Redesigning a nanobody against a Bacillales regulator

The target was a putative transcriptional regulator from Bacillales, or possibly one domain of it.

Target sequence: MIVIKLKETMKAQGYNIGTLAEAAGMHRNGISKILRGVNSGIEYETLERLCKALSCKVGDIIEYVEEDSAE

Starting nanobody (VHH): QVQLQESGGGLVQAGGSLRLSCTTSGFSDDNYVISWFRQAPGEEREFVGRINLRGLDTRYADSVKGRFTISRDNAKNTFYLQMNSLKTEDTAVYYCAAFDLGPHRQYWGQGTQVTVSS

A model of the two together, with the target as the first chain:
Amino acid sequence: MIVIKLKETMKAQGYNIGTLAEAAGMHRNGISKILRGVNSGIEYETLERLCKALSCKVGDIIEYVEEDSAE
Amino acid sequence: QVQLQESGGGLVQAGGSLRLSCTTSGFSDDNYVISWFRQAPGEEREFVGRINLRGLDTRYADSVKGRFTISRDNAKNTFYLQMNSLKTEDTAVYYCAAFDLGPHRQYWGQGTQVTVSS
Repeated sequence: MIVIKLKETMKAQGYNIGTLAEAAGMHRNGISKILRGVNSGIEYETLERLCKALSCKVGDIIEYVEEDSAE
Repeated sequence: QVQLQESGGGLVQAGGSLRLSCTTSGFSDDNYVISWFRQAPGEEREFVGRINLRGLDTRYADSVKGRFTISRDNAKNTFYLQMNSLKTEDTAVYYCAAFDLGPHRQYWGQGTQVTVSS
């Protein structure tokens, strides 16, 4: 499954939705939707804006996690 | 196992300077963010600043910008918060925090008290 990792990454760097939106040049609604996990996809440009603002890699924003049945 | 220990807190007069230290251990690479937060009595914990080691870039809260500086020592085990031109409103417990981007996990120190007297 795809896991959204943006919340912890942004909070660790002192961002809230408003300040991250300003730093990334995005609308607050766009960030809020990503944080709620309701998107069916994320545009490459959106990923680039977030990575630049957070000085991070795409894998720090989203990750594919295989489901193991061990539990 | 990741460990963080703050030191360097104390009593200082307004207009003075103080340097806090955060000694880290247990990280295997530079894939993490070191942040400073502070909390005054009866208030919520407030972001102060951070250094992102991947890009070696810093970010500061507006309330401390130009007065506080985060740096790393040559041994790469210790991070500093240099606090200049201190004000009484800077009085708080200061926390060092690390966010390891690999396991996506936050770690906290115990905190160190800074008291700025007028």

The site joined two stretches of the target, each part helix and part loop. One ran from K5 to T19 and included E8, T9, A12, Q13, G14 and Y15. The other ran from A53 to D60 and included S55, C56 and K57. Numbering is sequential along each chain and follows no antibody scheme.

All structures and effects on binding were computed rather than measured, and they may be mistaken. In each round, a script made changes to the best design so far, called the current lead.

Round 1. V33I+P103R altered two binder loops. V33 in CDR1 had rested against target Q13, while P103 in CDR3 had no lasting contact with the target. The pair brought a predicted gain and was carried forward. I33 still lay against Q13, and R103 found no steady partner. The larger isoleucine may have filled the space better, but the contacts did not explain the gain or show which change produced it.

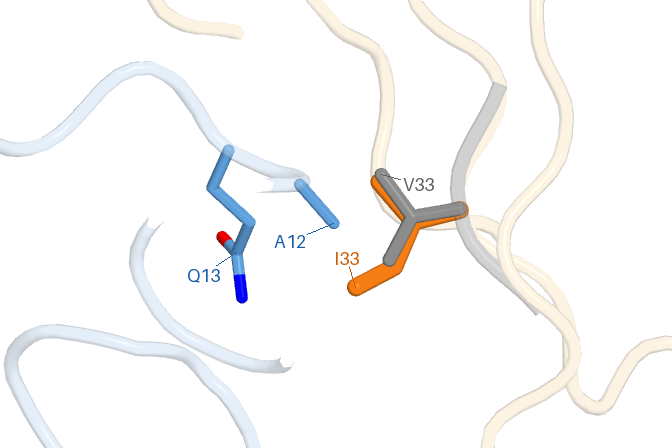
V33I beside target A12 and Q13, with the old side chain in gray, the new one in orange and target residues in blue. Dashes in these pictures mark polar contacts in a single prediction; a bond that most other predictions lack is treated as absent in the text.

Round 2. H104Q replaced a CDR3 histidine that lay against target K5 and E8 and hydrogen-bonded to E8. Predicted binding was essentially unchanged, so the current lead stayed. Q104 kept the K5 contact and bonded to target T9 instead, apparently trading one polar interaction for another of similar worth.

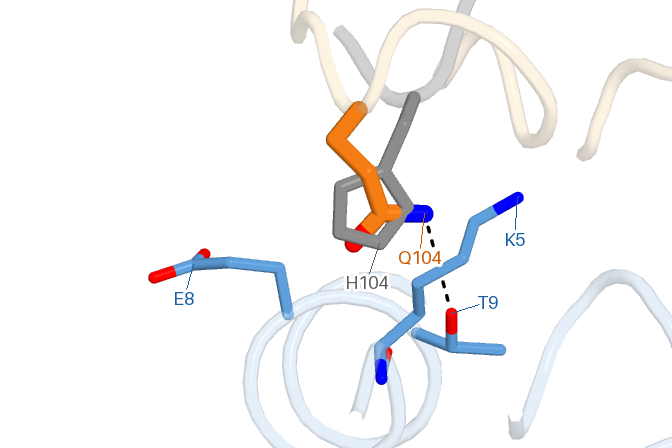
H104Q with target K5, E8 and T9.

Round 3. R50D+R59Y replaced two CDR2 arginines. R50 had leaned on target Q13 and hydrogen-bonded to it, while R59 had bonded to the backbone of target Q13 and G14 and lain against Y15. A large predicted loss followed, and both changes were dropped. The variant could not be placed reliably on the target. Losing long hydrogen-bond donors and reversing a charge were plausible causes, though neither change was tested alone.

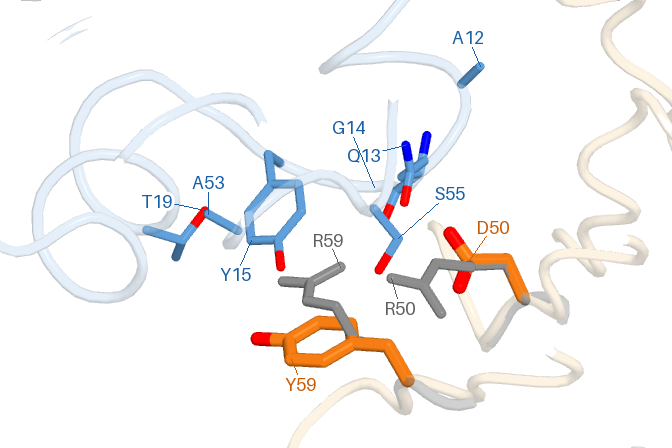
R50D+R59Y laid onto the earlier design's pose, near target Q13, G14, Y15 and S55.

Round 4. F99N put a small polar amide in place of a CDR3 ring that spanned target E8, T9 and A12. It was discarded after a large predicted loss. No dependable binding arrangement emerged, suggesting that the ring's broad contact with this helix helped seat the nanobody.

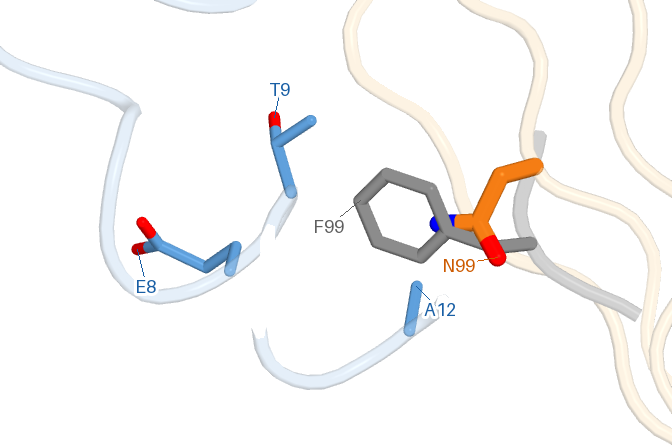
F99N with target E8, T9 and A12.

Round 5. N52S+H104Q paired a CDR2 change with the one from round 2. Binder N52 had touched target S55 and bonded to the backbone of L54 and S55, while binder H104 contacted target K5 and E8. The result was a predicted gain, and this became the current lead. S52 only grazed S55, and Q104 again met K5 and T9. Elsewhere, binder N31 gained a hydrogen bond to target D60, and binder R50 gained bonds to target S55 and the A53 backbone. Since H104Q alone had been neutral, N52S probably made the difference, perhaps because a smaller side chain let its neighbors settle closer.

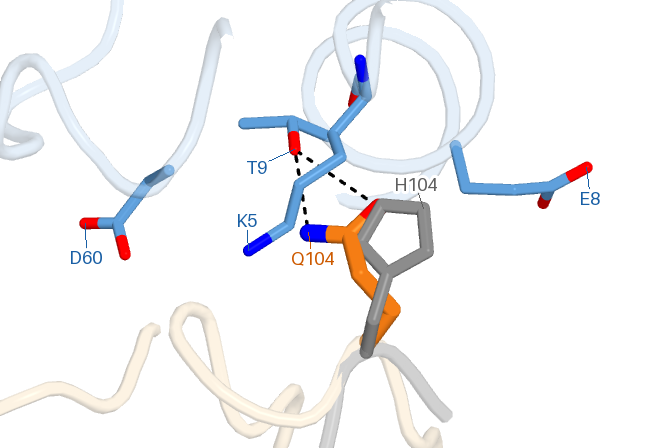
H104Q amid target K5, E8, T9 and D60.

Round 6. L101V shortened a CDR3 leucine that rested on target C56 and D60. This gave a predicted loss, and leucine stayed. V101 touched D60 but no longer C56. Binder S52 gained a hydrogen bond, but those from binder R50, R59 and G102 to target S55, G14 and K5, respectively, disappeared. Valine probably lacked the reach to fill this space, shifting the wider interface.

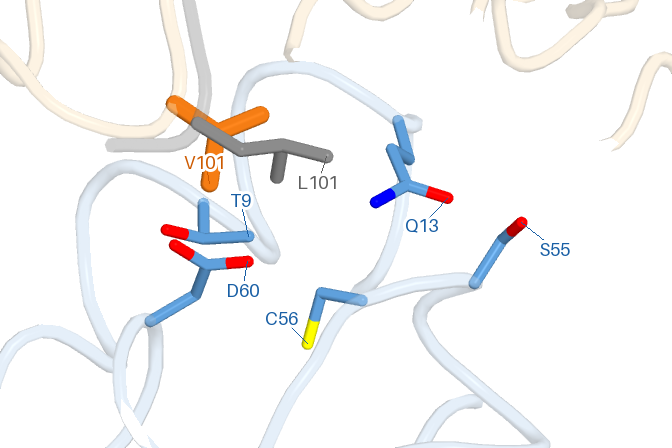
L101V near target T9, C56 and D60.

Round 7. N31S+I33V trimmed two CDR1 residues: N31, which hydrogen-bonded to target D60, and I33, which lay against target Q13. The predicted loss was large, and neither change was kept. V33 still met Q13, but S31 had no stable contact. Target S55 also lost its bond to binder R50 while gaining bonds to binder S52. Serine may have been too short to reach D60, although undoing V33I could also have mattered.

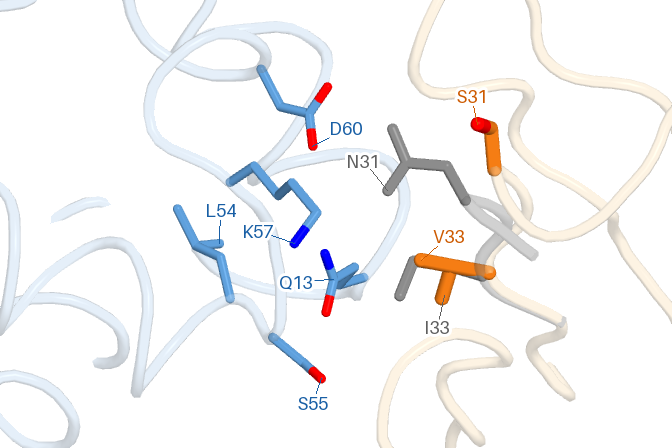
N31S+I33V with target Q13, S55, K57 and D60.

Round 8. G55T added a side chain at a CDR2 glycine that had no consistent target contact. It produced a predicted gain and joined the current lead. Binder T55 merely brushed target S55, and binder R59 lost its bond to the target G14 backbone. These contacts offered little explanation. Threonine may have steadied the loop, since it permits fewer backbone shapes than glycine.

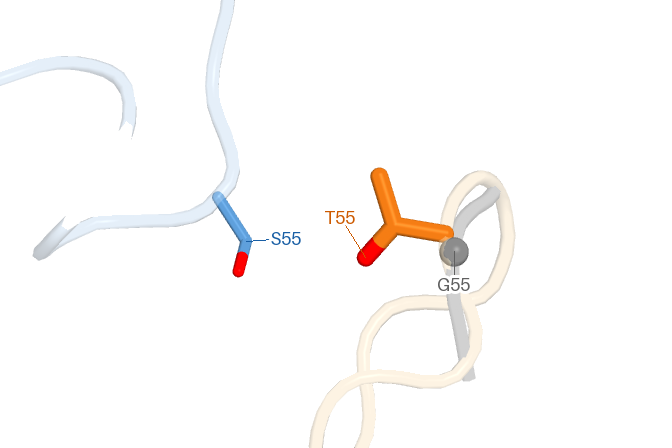
Binder G55T beside target S55.

Round 9. S52Y placed an aromatic ring where the binder's serine had lightly touched target S55. The model returned a large predicted loss, so serine remained. Y52 pressed against S55, but binder R50 lost its bond to the target A53 backbone, binder N31 left target K57, and binder L101 exchanged target C56 for T9. The ring seemed to win its own contact by displacing its neighbors, consistent with round 5.

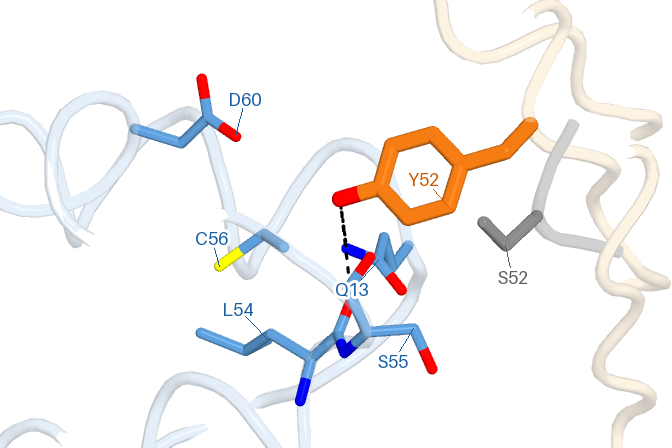
S52Y near target Q13, L54, S55 and C56.

Round 10. F99V exchanged the CDR3 ring lying across target E8, T9 and A12 for a smaller hydrophobic group. A large predicted loss ruled it out. V99 reached only A12. Together with F99N, this suggested that the position needed a broad surface and that hydrophobic character alone was insufficient.

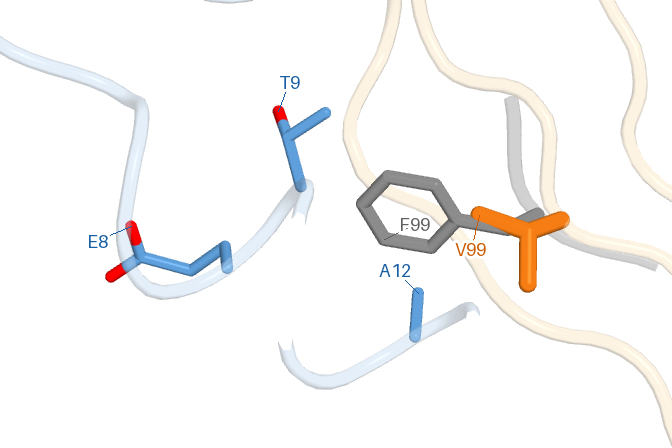
F99V beside target E8, T9 and A12.

Round 11. Q104H restored the binder's original histidine, replacing a glutamine that touched target K5 and bonded to T9. The prediction showed neither a clear gain nor a clear loss, and Q104 was retained. H104 lay against K5 and E8, while the backbone of binder G102 lost its bond to K5. As in round 2, the two side chains appeared interchangeable.

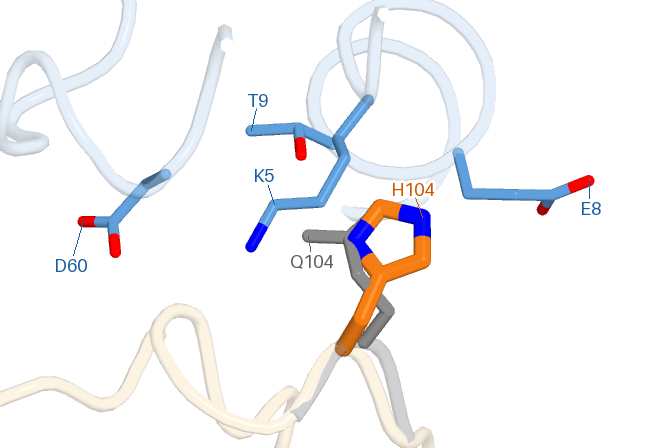
Q104H with target K5, E8, T9 and D60.

Round 12. N31R+L101I changed two binder neighbors of target D60. N31 had hydrogen-bonded to it and touched target K57, while L101 had rested on it and on target C56. The pair was set aside with a large predicted loss. I101 kept leucine's partners, and R31 formed a salt bridge with D60 but sat near the positive K57. Binder R50 and D57 lost their bonds to target S55. Charge repulsion or isoleucine's different branching might have outweighed the salt bridge.

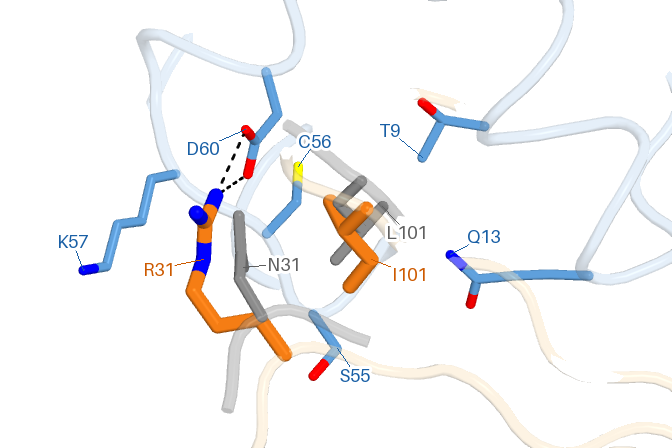
N31R+L101I near target S55, C56, K57 and D60.

Round 13. N31K+L101Y revisited the same binder positions, with N31 contacting target K57 and D60, and L101 contacting C56 and D60. The outcome was a large predicted loss, leaving the current lead in place. K31 held no steady contact. Y101 touched target T9, C56 and D60 and bonded to the S55 backbone, while binder G102 lost its bond to target K5. Either the missing N31 bond or tyrosine's bulk could have been responsible, and a new salt bridge from binder R54 to D60 did not compensate.

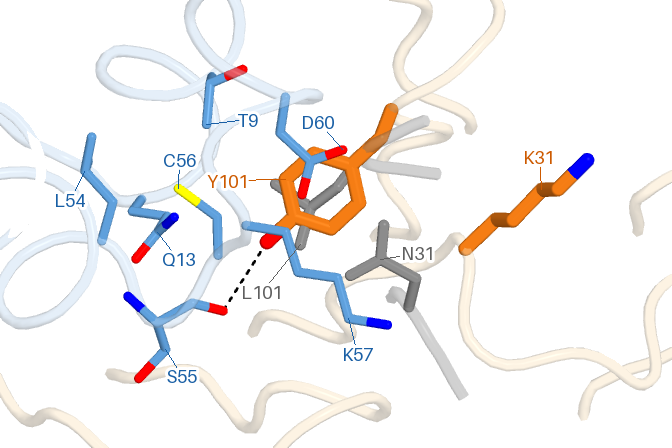
N31K+L101Y with target T9, S55, C56, K57 and D60.

Round 14. L101H introduced a polar ring where the binder's leucine met target C56 and D60. Predicted binding held about level, and the change was not adopted. H101 preserved both contacts and added a hydrogen bond to target T9. Target S55 gained bonds to binder S52 and T55 but lost the one to R50. Set beside L101V, this suggested that reach and fit mattered more here than a purely hydrophobic side chain.

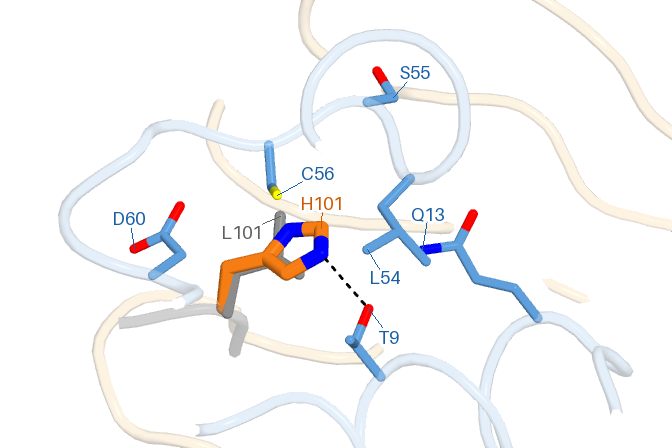
L101H near target T9, S55, C56 and D60.

Round 15. I33L+R50W altered two binder residues resting on target Q13. R50 also hydrogen-bonded to target Q13, S55 and the A53 backbone. There was a predicted loss, and the pair was dropped. L33 still touched Q13. W50 bonded to Q13 and lay against it and S55, but lacked arginine's other bonds, and binder S35 lost its bond to the target A12 backbone. A rigid tryptophan probably could not reproduce arginine's network, though I33L may have contributed.

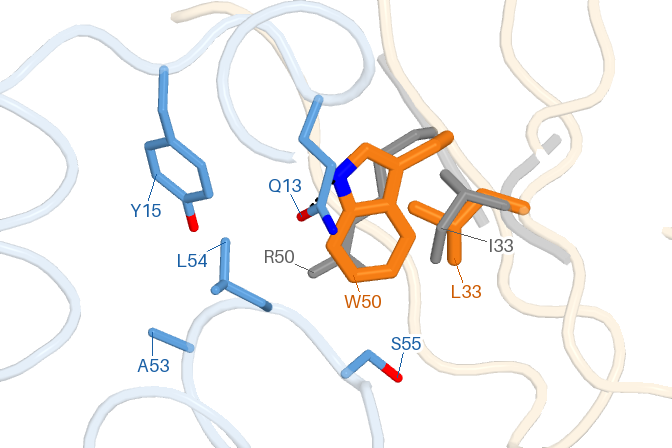
I33L+R50W with target Q13, Y15, A53 and S55.

Round 16. R59K+G102F changed CDR2 and CDR3. R59 had lain against target Y15 and bonded to it and to the Q13 backbone, while the G102 backbone had bonded to target K5. The variant showed a large predicted loss and went no further. K59 still rested on Y15 but made neither bond, F102 only skimmed target K5 and D60, and binder N31 lost its contacts. Lysine's lack of arginine's forked donor group, or a loop distorted by replacing glycine, could each account for this.

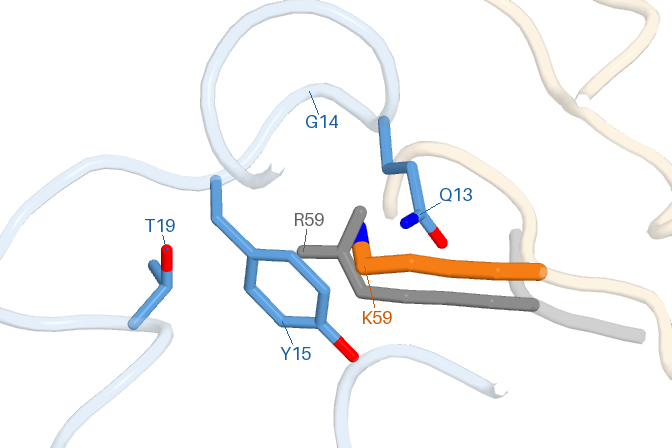
R59K beside target Q13, G14, Y15 and T19.

Round 17. S35R+Q104L replaced a CDR1 serine bonded to the target A12 backbone and the CDR3 glutamine that met target K5 and T9. With a large predicted loss, both were rejected. The modelled complex was too uncertain to assign contacts. Arginine may have crowded a space suited to serine, but leucine also removed a polar group at 104, and the effects could not be separated.

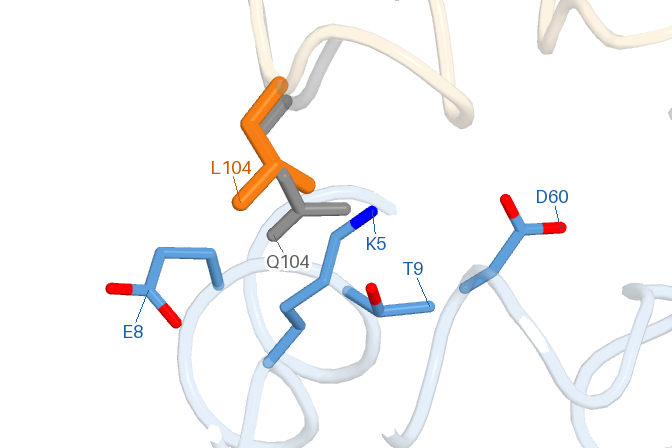
Q104L with target K5, E8, T9 and D60.

The best design overall was the lead from round 8, carrying V33I+N52S+G55T+P103R+H104Q. It showed a large predicted gain over the starting nanobody, and its interface was modelled with confidence.

Final sequence: QVQLQESGGGLVQAGGSLRLSCTTSGFSDDNYIISWFRQAPGEEREFVGRISLRTLDTRYADSVKGRFTISRDNAKNTFYLQMNSLKTEDTAVYYCAAFDLGRQRQYWGQGTQVTVSS

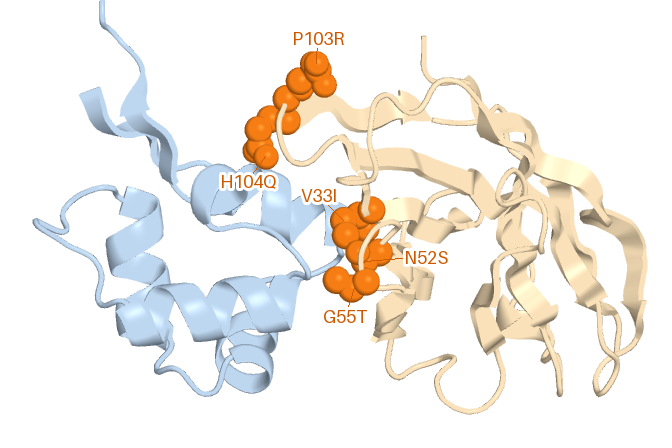
The whole final complex, with the target in pale blue, the binder in pale orange and side chains that differ from the start as orange spheres.

Against this target, the predictions favored a binder that covered the E8 to Q13 helix and hydrogen-bonded to the nearby loops. Binder position 99 needed a broad side chain such as phenylalanine across target E8, T9 and A12, while binder I33 and F47 covered target Q13. Position 101 did best with leucine or histidine reaching target C56 and D60.

The favored polar network used binder R50 to bridge target Q13, A53 and S55, and binder R59 to hold target Q13 and Y15. Binder N31, S35 and D57 added bonds to target D60, the A12 backbone and S55, respectively. Support for these individual choices was less direct, since D57 was never varied and the others changed only in pairs.

Elsewhere on the binder, the predictions favored a small serine at 52, threonine over glycine at 55, and either glutamine or histidine at 104. They argued against shrinking 99 or 101 and against bulk at 52. More tentatively, they disfavored replacing the arginines at 50 and 59 or placing long positive side chains at 31 or 35.